# Fitting a helical minibinder to a TetR/AcrR family regulator

A surface rich in alanine, leucine and methionine offers few side chains for hydrogen bonding. A binder must fit its nonpolar contours while accommodating the backbone groups and polar residues scattered among them. This was the problem posed by a site of helices and loops on the target, a bacterial TetR/AcrR family transcriptional regulator C-terminal domain-containing protein.

Target sequence: SGDDWCRRARHRCADLHAAVTAYPDGADLVMSMWAFGMGAQAPFVELRDLLIEAGLSAEVAPTAARALLHFVYGHAYDEQSHEHAARSGITPGERAPTDFDTGLDIVLTGISTLPGLAGG

The binder had 86 residues and met the target through its first and third helices.

Starting sequence: SVEEEIEALGKRQRELMRSIIRNVVRIQIGTVLKSEEAEEDIEEAKEIVREDLKELKEVVRKLEELGQNVAVYFAKELIISAEEYL

Predicted structure:
């Protein structure tokens, strides 16, 4: 059903976020792997295929999958940068990371309006 | 303590992954350049990657034994990818 793709995508992104943030600097490391074509393809392929199964066109699904990954990795990077600064005695002030689940909801909502997924 | 062991292994995992990434990039660049110097650099980089992969696999195994299955996800992806360059 339409609800299944969103729950599955959310679950996969949450798992990915946990894996990236399991150790300090994990986000930076994964982004380097991705930049040089050294793995990290499975999350992209899985999300892309999940969206296609749900009805999104093959032409748009790669972009939607990347939007999700950019959010997950970027948010993880922001979180870890703040943790690193705090450990070093630098107080980031009011720039605490934003809520991951809310940001993920925003991206998923945007994707849900695309042709093929618009159950709205 | 177990937490200190996990932290130390995690740190080593990241160091090895960064070394592997750096040296695979050397292989990629050397493959494009195709000079005698590039061939020597490729072989040097491959040797480092082989040594790093051997240790990384052991570090991953130890982390898995300590229940750290989420933390090793990307290290395992890197191992698969890096071996393609050897």
């Amino acid at each position: 059903s339409g609800d299944d793709w969103c729950r599955r995508a959310r679950h996969r992104c949450a798992d990915l976020h946990a894996a990236v943030t399991a150790y300090p600097d994990g986000a930076d490391l994964v982004m380097s792997m991705w930049a040089f074509g050294m793995g990290a393809q499975a999350p992209f392929v899985e999300l892309r295929d999940l969206l296609i199964e749900a009805g999104l066109s093959a032409e748009v699904a790669p972009t939607a999958a990347r939007a999700l990954l950019h959010f997950v990795y970027g948010h993880a990077y922001d979180e870890q940068s703040h943790e690193h600064a705090a450990r070093s005695g630098i107080t980031p002030g009011e720039r605490a990371p934003t809520d991951f689940d809310t940001g993920l909801d925003i991206v998923l909502t945007g994707i849900s309006t695309l042709p093929g997924l618009a159950g709205g | 303590s177990v937490e200190e062991e996990i932290e130390a292994l995690g740190k080593r995992q990241r160091e090895l992954m960064r070394s592997i990434i750096r040296n695979v990039v050397r292989i990629q660049i050397g493959t494009v350049l195709k000079s005698e110097e590039a061939e020597e650099d490729i072989e040097e980089a491959k040797e480092i990657v082989r040594e790093d992969l051997k240790e990384l696999k052991e570090v991953v195994r130890k982390l898995e034994e300590l229940g750290q299955n989420v933390a090793v996800y990307f290290a395992k992806e890197l191992i698969i990818s890096a071996e393609e360059y050897l």

All structures and effects on binding described here were computed, not measured in an experiment. Each step was compared with the parent sequence, the best design up to that point.

## Step 1: Valine 70 to threonine

Binder Val70, in helix 3, lay against target Ala18 and Ala19. With threonine in its place, the design ranked higher and became the parent sequence. Thr70 touched the same alanines, so the contacts did not explain the gain. Threonine resembles valine in shape, and its hydroxyl may have suited a partly solvated position.

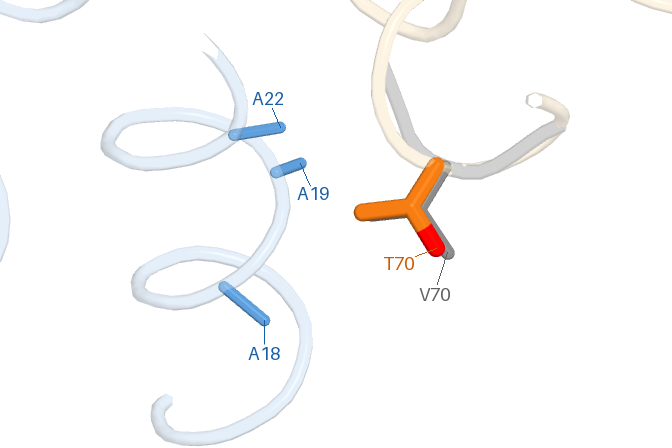
Valine 70 to threonine, with the old side chain in gray, the new one in orange, and target Ala18, Ala19 and Ala22 in blue. Dashes in these pictures mark polar contacts in a single prediction; the text counts only contacts that most of the models share.

## Step 2: Phenylalanine 74 to leucine

Leucine replaced Phe74 of helix 3, whose ring rested on target Ala19, Val20, Val30 and Met33. The substitution was predicted to diminish binding and was discarded. Leu74 reached only the two valines, suggesting that it was too small to cover this nonpolar patch.

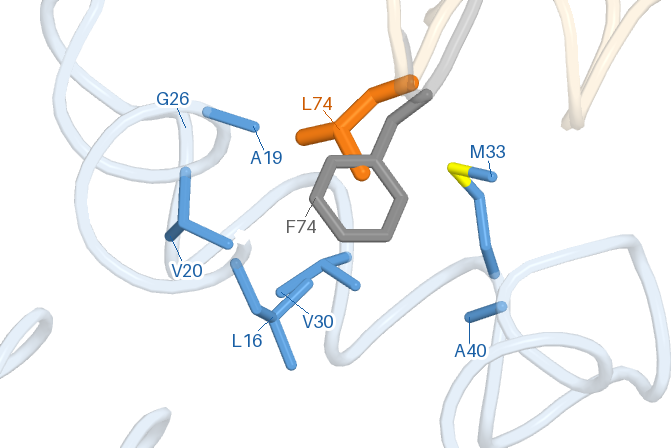
Phenylalanine 74 to leucine, with target Ala19, Val20, Val30 and Met33.

## Step 3: Phenylalanine 74 to tyrosine

Changing Phe74 to tyrosine added a hydroxyl to the ring on that same patch. The ranking hardly moved, and phenylalanine stayed. Tyr74 preserved the nonpolar contacts and also touched and hydrogen-bonded to the target's Tyr73. The new bond may only have repaid the cost of removing water from the hydroxyl.

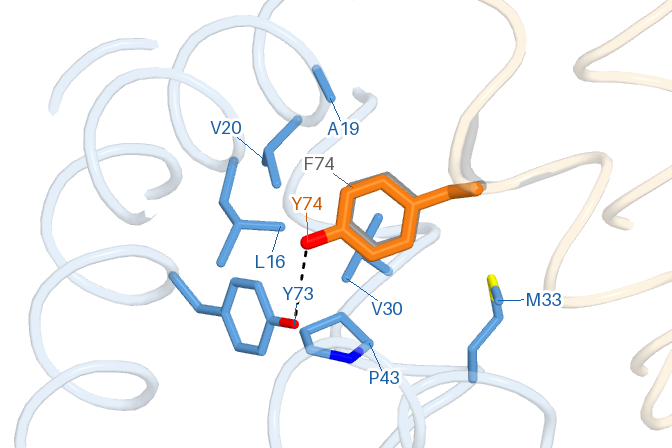
Phenylalanine 74 to tyrosine, with target Val20, Val30, Met33 and Tyr73.

## Step 4: Glutamine 28 to arginine

In helix 1, Gln28 formed a hydrogen bond to the backbone of target Phe36. An arginine here ranked lower and was not kept. Arg28 bonded to the same backbone, leaving the loss unexplained, although a longer, charged side chain may have cost more to immobilize and desolvate.

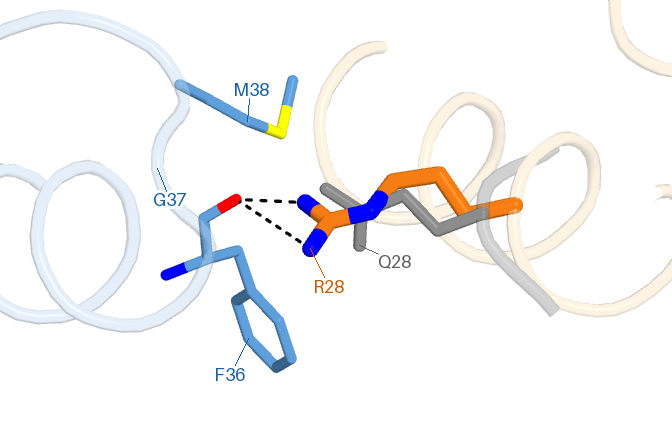
Glutamine 28 to arginine, with target Phe36, Gly37 and Met38.

## Step 5: Alanine 71 to serine

Ala71 of helix 3, which only grazed target Ala22 and Tyr23, became serine. This was predicted to destabilize the complex, so alanine remained. Ser71 nevertheless pressed against target Tyr23 and hydrogen-bonded to it. Serine's weaker helix preference, or partial burial of its hydroxyl, may have outweighed that bond.

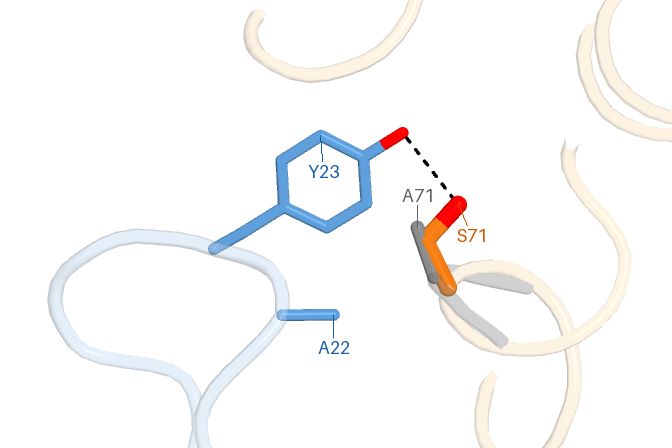
Alanine 71 to serine, beside target Ala22 and Tyr23.

## Step 6: Glutamate 77 to leucine

Glu77, in helix 3, made only glancing contact with target Met33 and the stretch from Gly39 to Ala42. Substituting leucine was predicted to boost binding, and Leu77 joined Thr70 in the parent sequence. It settled against target Gly39 and Ala42. These small residues offer no complementary charge to a carboxylate, and a hydrophobic side chain probably covered them more favorably.

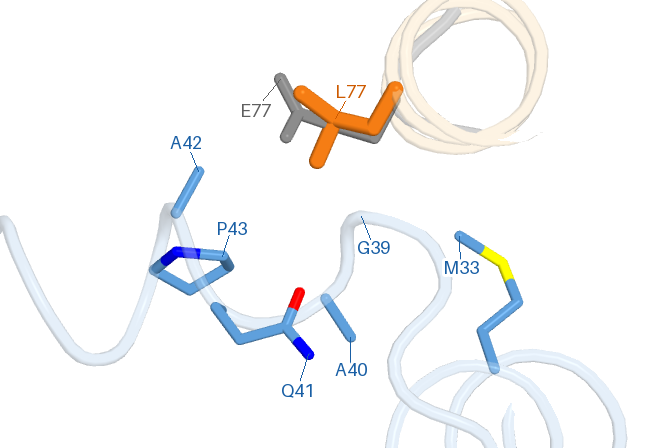
Glutamate 77 to leucine, with target Met33 and Gly39 through Pro43.

## Step 7: Aspartate 41 to glutamate, threonine 70 to valine, leucine 77 to glutamate

Asp41 of helix 2, with no lasting target contact, became glutamate. Meanwhile Thr70, on target Ala18 and Ala19, reverted to valine, and Leu77, on target Gly39 and Ala42, reverted to glutamate. The combination ranked far lower and was dropped.

Glu41 found no steady partner, Val70 touched the same alanines, and Glu77 again only skimmed the surface, although binder Tyr73 gained contact with target Pro43. Undoing both earlier gains was the likely cause, but the effect of Glu41 was not isolated.

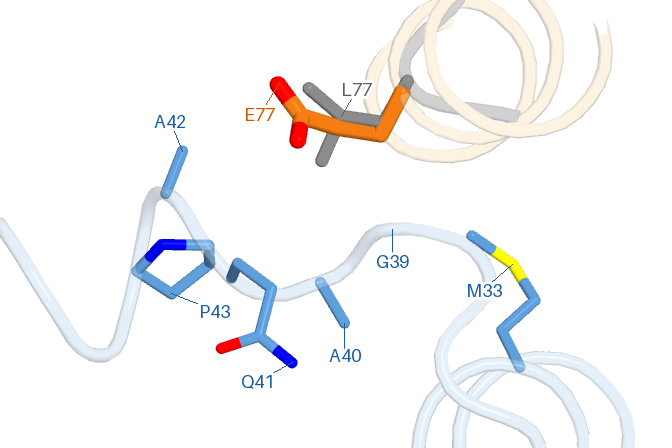
Leucine 77 to glutamate, with target Met33 and Gly39 through Pro43.

## Step 8: Tyrosine 73 to isoleucine

The binder's own Tyr73, in helix 3, hydrogen-bonded to target Arg12 and lay across Leu16 and Ala19. Replacing it with isoleucine was predicted to diminish binding greatly, and tyrosine was retained. Ile73 touched only target Ala19. Binder Leu77 also lost target Ala42, while binder Phe74 gained target Leu16. The short, branched side chain apparently could supply neither the ring's reach nor its polar tip.

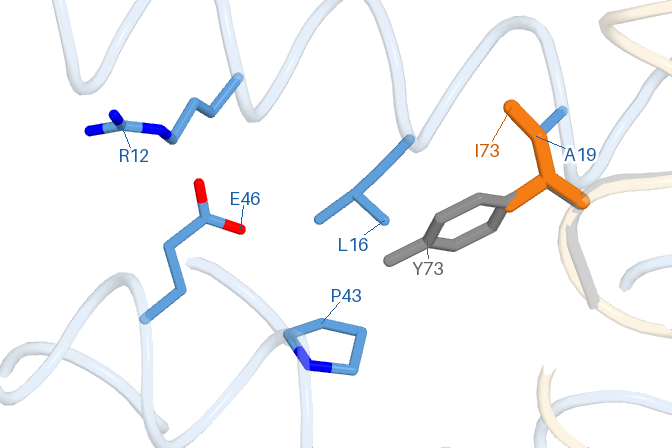
Tyrosine 73 to isoleucine, with target Arg12, Leu16 and Ala19.

## Step 9: Threonine 70 to tyrosine, phenylalanine 74 to tyrosine, leucine 78 to valine

Three helix 3 residues changed together. Tyrosines replaced Thr70, on target Ala18 and Ala19, and Phe74, on its nonpolar patch, while valine replaced Leu78, on target Met33 and Met38. The variant ranked lower than the parent sequence and was set aside.

Tyr70 added packing and a hydrogen bond with target Asp15, and Tyr74 bonded to target Tyr73. However, Val78 lost target Met38, and binder Ile21 lost target Met33. Poorer packing around the methionines may have outweighed the new bonds, though no single substitution could be blamed.

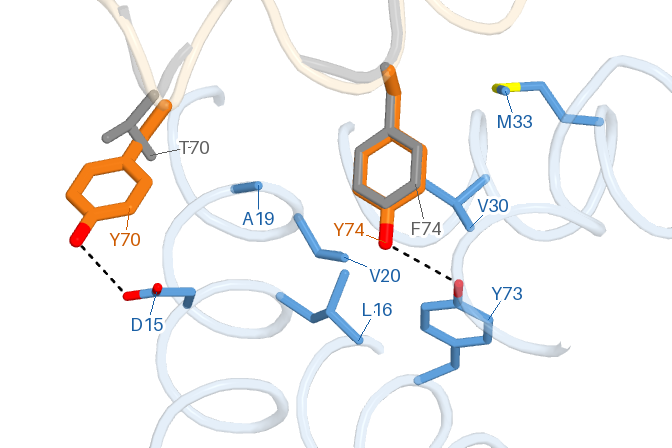
Phenylalanine 74 to tyrosine and threonine 70 to tyrosine, with target Asp15, Ala19, Met33 and Tyr73.

## Step 10: Valine 24 to isoleucine, valine 25 to proline, phenylalanine 74 to alanine

In helix 1, Val24 touched target Met38 and Val25 touched target Phe36. They became isoleucine and proline, respectively, while Phe74 on the nonpolar patch became alanine. Together these substitutions were predicted to destabilize the complex severely, and none was kept. The binder could not be placed reliably, so its new contacts were unknown. Proline may have disrupted helix 1, and alanine may have left a void where the ring had been.

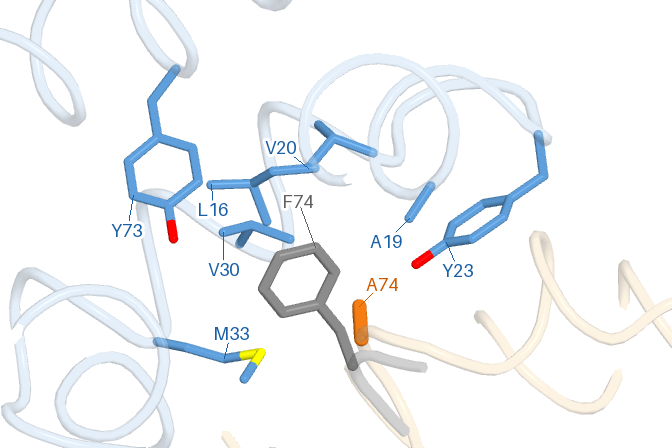
Phenylalanine 74 to alanine, with target Ala19, Val20, Val30 and Met33.

## Step 11: Arginine 18 to isoleucine, tyrosine 73 to valine, leucine 77 to tyrosine

Arg18 of helix 1, resting on target Leu29, became isoleucine. Binder Tyr73, which engaged target Arg12, Leu16 and Ala19, became valine, and Leu77, on target Gly39 and Ala42, became tyrosine. The design ranked lower, leaving the parent sequence unchanged.

Ile18 scarcely reached target Leu29, and Val73 kept only target Ala19. Binder Arg14 shifted from target Tyr23 and Pro24 toward the Asp25 backbone. Tyr77 added contact with target Pro43 and took over the hydrogen bond to Arg12, perhaps partly compensating for the missing tyrosine at position 73.

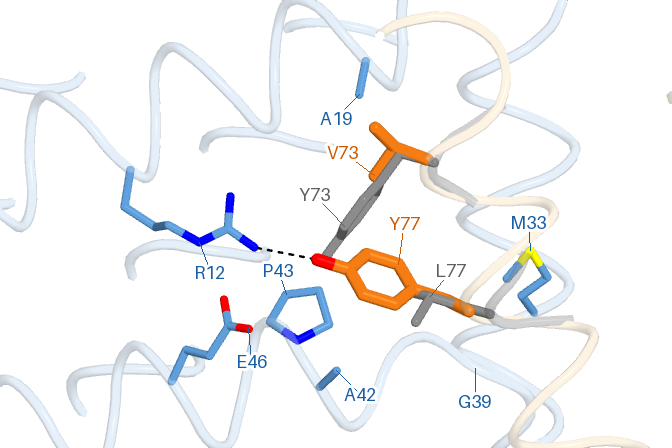
Leucine 77 to tyrosine and tyrosine 73 to valine, with target Arg12, Ala19, Gly39, Ala42 and Pro43.

## Step 12: Arginine 14 to isoleucine

Arg14, in helix 1, lay along target Tyr23 and Pro24 and hydrogen-bonded to the Pro24 backbone. Isoleucine left predicted binding essentially unchanged and was not adopted at this step. Ile14 contacted target Tyr23 and Leu29, and binder Phe74 gained target Pro43. New nonpolar packing seemed to balance the lost bond.

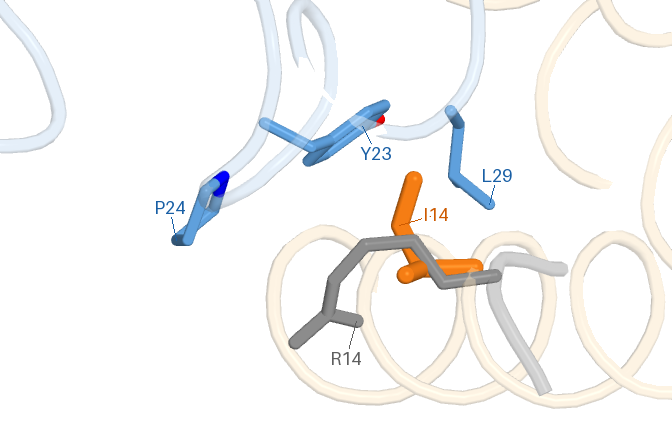
Arginine 14 to isoleucine, with target Tyr23, Pro24 and Leu29.

## Step 13: Tyrosine 73 to tryptophan

Tryptophan replaced binder Tyr73, the partner of target Arg12, Leu16 and Ala19. This variant ranked far lower and was rejected. Trp73 touched target Leu16 and Pro43 but lost Ala19 and the bond to Arg12. Taken with step 8, this suggested that the position depended on tyrosine's shape and hydroxyl more than on hydrophobic bulk.

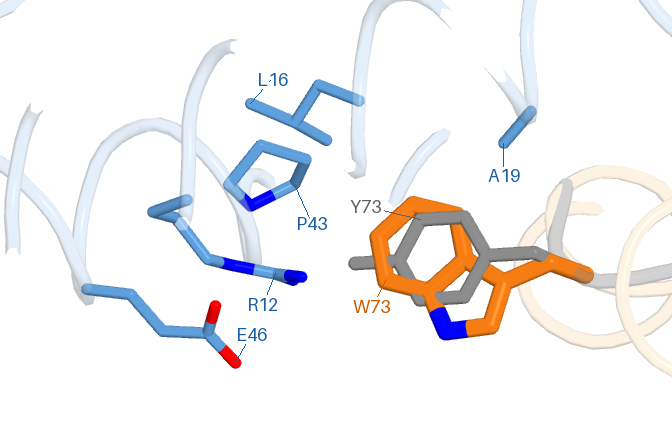
Tyrosine 73 to tryptophan, with target Arg12, Leu16, Ala19 and Pro43.

## Step 14: Arginine 14 to glutamine, leucine 77 to glutamate, leucine 78 to valine

Glutamine replaced Arg14 beside target Tyr23 and Pro24, glutamate replaced Leu77 on target Gly39 and Ala42, and valine replaced Leu78 on target Met33 and Met38. The set was predicted to diminish binding and was not carried forward.

Gln14 kept the backbone bond and touched target Tyr23 and Leu29, while binder Arg18 gained a bond to the backbone of target Asp25. Glu77 retained only target Gly39, and Val78 only target Met33. Thinner packing along helix 3 was a plausible cause, consistent with steps 6 and 9.

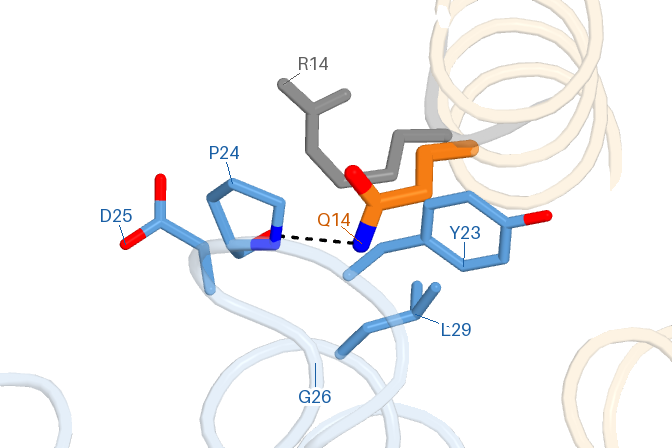
Arginine 14 to glutamine, with target Tyr23, Pro24, Asp25 and Leu29.

## Step 15: Serine 81 to methionine

Near the end of helix 3, Ser81 touched target Met38 and hydrogen-bonded to the Gly39 backbone. Methionine at this position was predicted to destabilize the complex, and serine stayed. Met81 lay against both residues without the bond, so a small polar group may have suited this loop better.

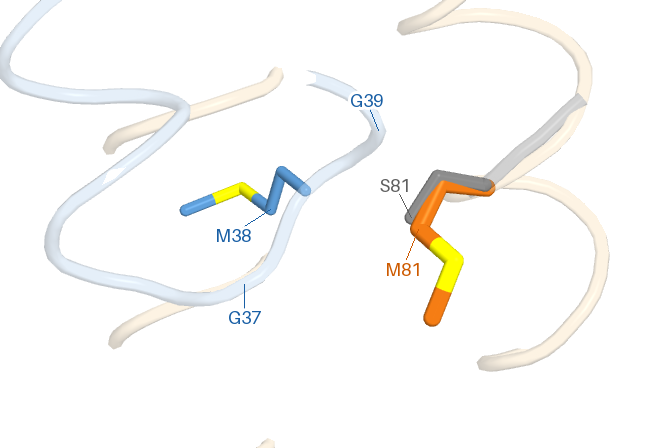
Serine 81 to methionine, with target Gly37, Met38 and Gly39.

## Step 16: Arginine 18 to aspartate

Changing Arg18 to aspartate reversed the charge of a side chain that leaned on target Leu29. The two designs ranked about equally, and arginine remained. Asp18 only brushed that leucine, while binder Arg14 lost target Tyr23 and bonded to the Asp25 backbone. The packing of Arg18 probably contributed little, or the rearrangement offset its loss.

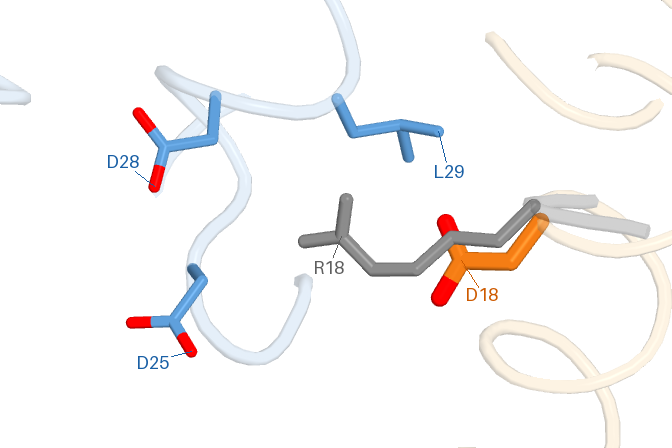
Arginine 18 to aspartate, with target Asp25, Asp28 and Leu29.

## Step 17: Leucine 78 to tryptophan

Binder Leu78, seated against target Met33 and Met38, was enlarged to tryptophan. The substitution was predicted to diminish binding sharply and was discarded. Trp78 kept both methionines and reached target Leu29, but binder Leu77 lost target Gly39. The bulky ring may have crowded the interface and displaced its neighbor.

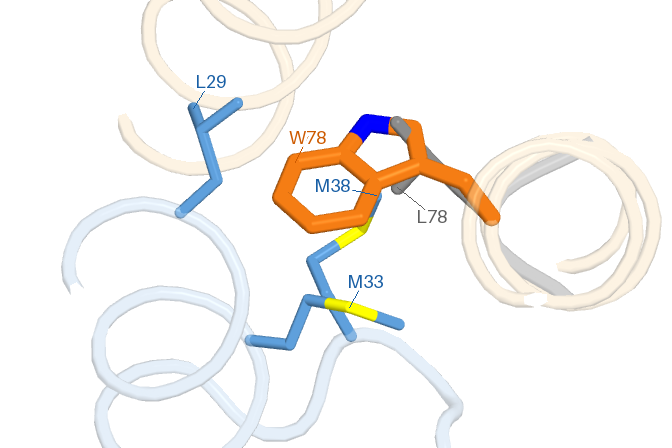
Leucine 78 to tryptophan, with target Leu29, Met33 and Met38.

## Step 18: Arginine 14 to isoleucine, glutamine 68 to glutamate, phenylalanine 74 to tyrosine

Arg14, beside target Tyr23 and Pro24, became isoleucine. Gln68, a binder loop residue without a steady target partner, became glutamate, and Phe74 on the nonpolar patch became tyrosine. The design ranked higher, and all three substitutions were kept.

Ile14 contacted target Tyr23 and Leu29, Glu68 hydrogen-bonded to target Tyr23, and Tyr74 bonded to target Tyr73. Binder Ile21 and Leu63 also gained contact with target Leu29 and Tyr23, respectively. Because Ile14 and Tyr74 had each been neutral alone, the gain may have come from Glu68 or from cooperation among the substitutions. Glu68 was never tested separately.

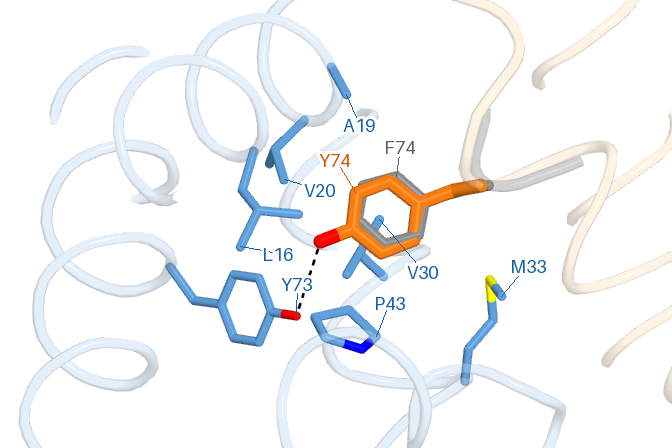
Phenylalanine 74 to tyrosine, with target Ala19, Val20, Val30, Met33 and Tyr73.

## The final design

The best design came from step 18 and carried Ile14, Glu68, Thr70, Tyr74 and Leu77. It ranked far higher than the starting sequence, and its interface was predicted with confidence.

Final sequence: SVEEEIEALGKRQIELMRSIIRNVVRIQIGTVLKSEEAEEDIEEAKEIVREDLKELKEVVRKLEELGENTAVYYAKLLIISAEEYL

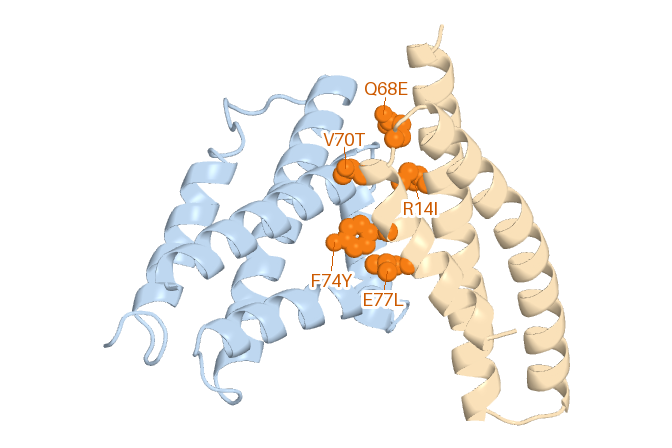
The final complex, with the target in pale blue, the binder in pale orange, and side chains that differ from the start as orange spheres.

## What the predictions favored

Helix 3 held the most sensitive positions tested. The predictions favored tyrosine at binder position 73 to reach target Arg12, and phenylalanine or tyrosine at 74 to cover the patch around target Val20 and Val30. They favored leucine at 77, over target Gly39 and Ala42, and at 78, against target Met33 and Met38. Small residues completed this face: Thr70, Ala71 and Ser81.

On helix 1, Met17, Ile21, Val24 and Val25 covered target Leu29, Met33, Phe36 and Met38, although none was varied alone. Glutamine was preferred to arginine at 28. Positions 14 and 18 were more tolerant, even though Arg18 formed a salt bridge with target Asp25 in the final model. Around target Tyr23, the best design combined nonpolar packing with a hydrogen bond from binder Glu68.

The predictions argued against replacing binder Tyr73, shrinking the side chain at 74, placing glutamate at 77, or adding bulk at 78 or 81, and less directly against proline within helix 1. An extra hydrogen bond alone was no assurance of stronger predicted binding, and the favored designs kept their nonpolar packing intact.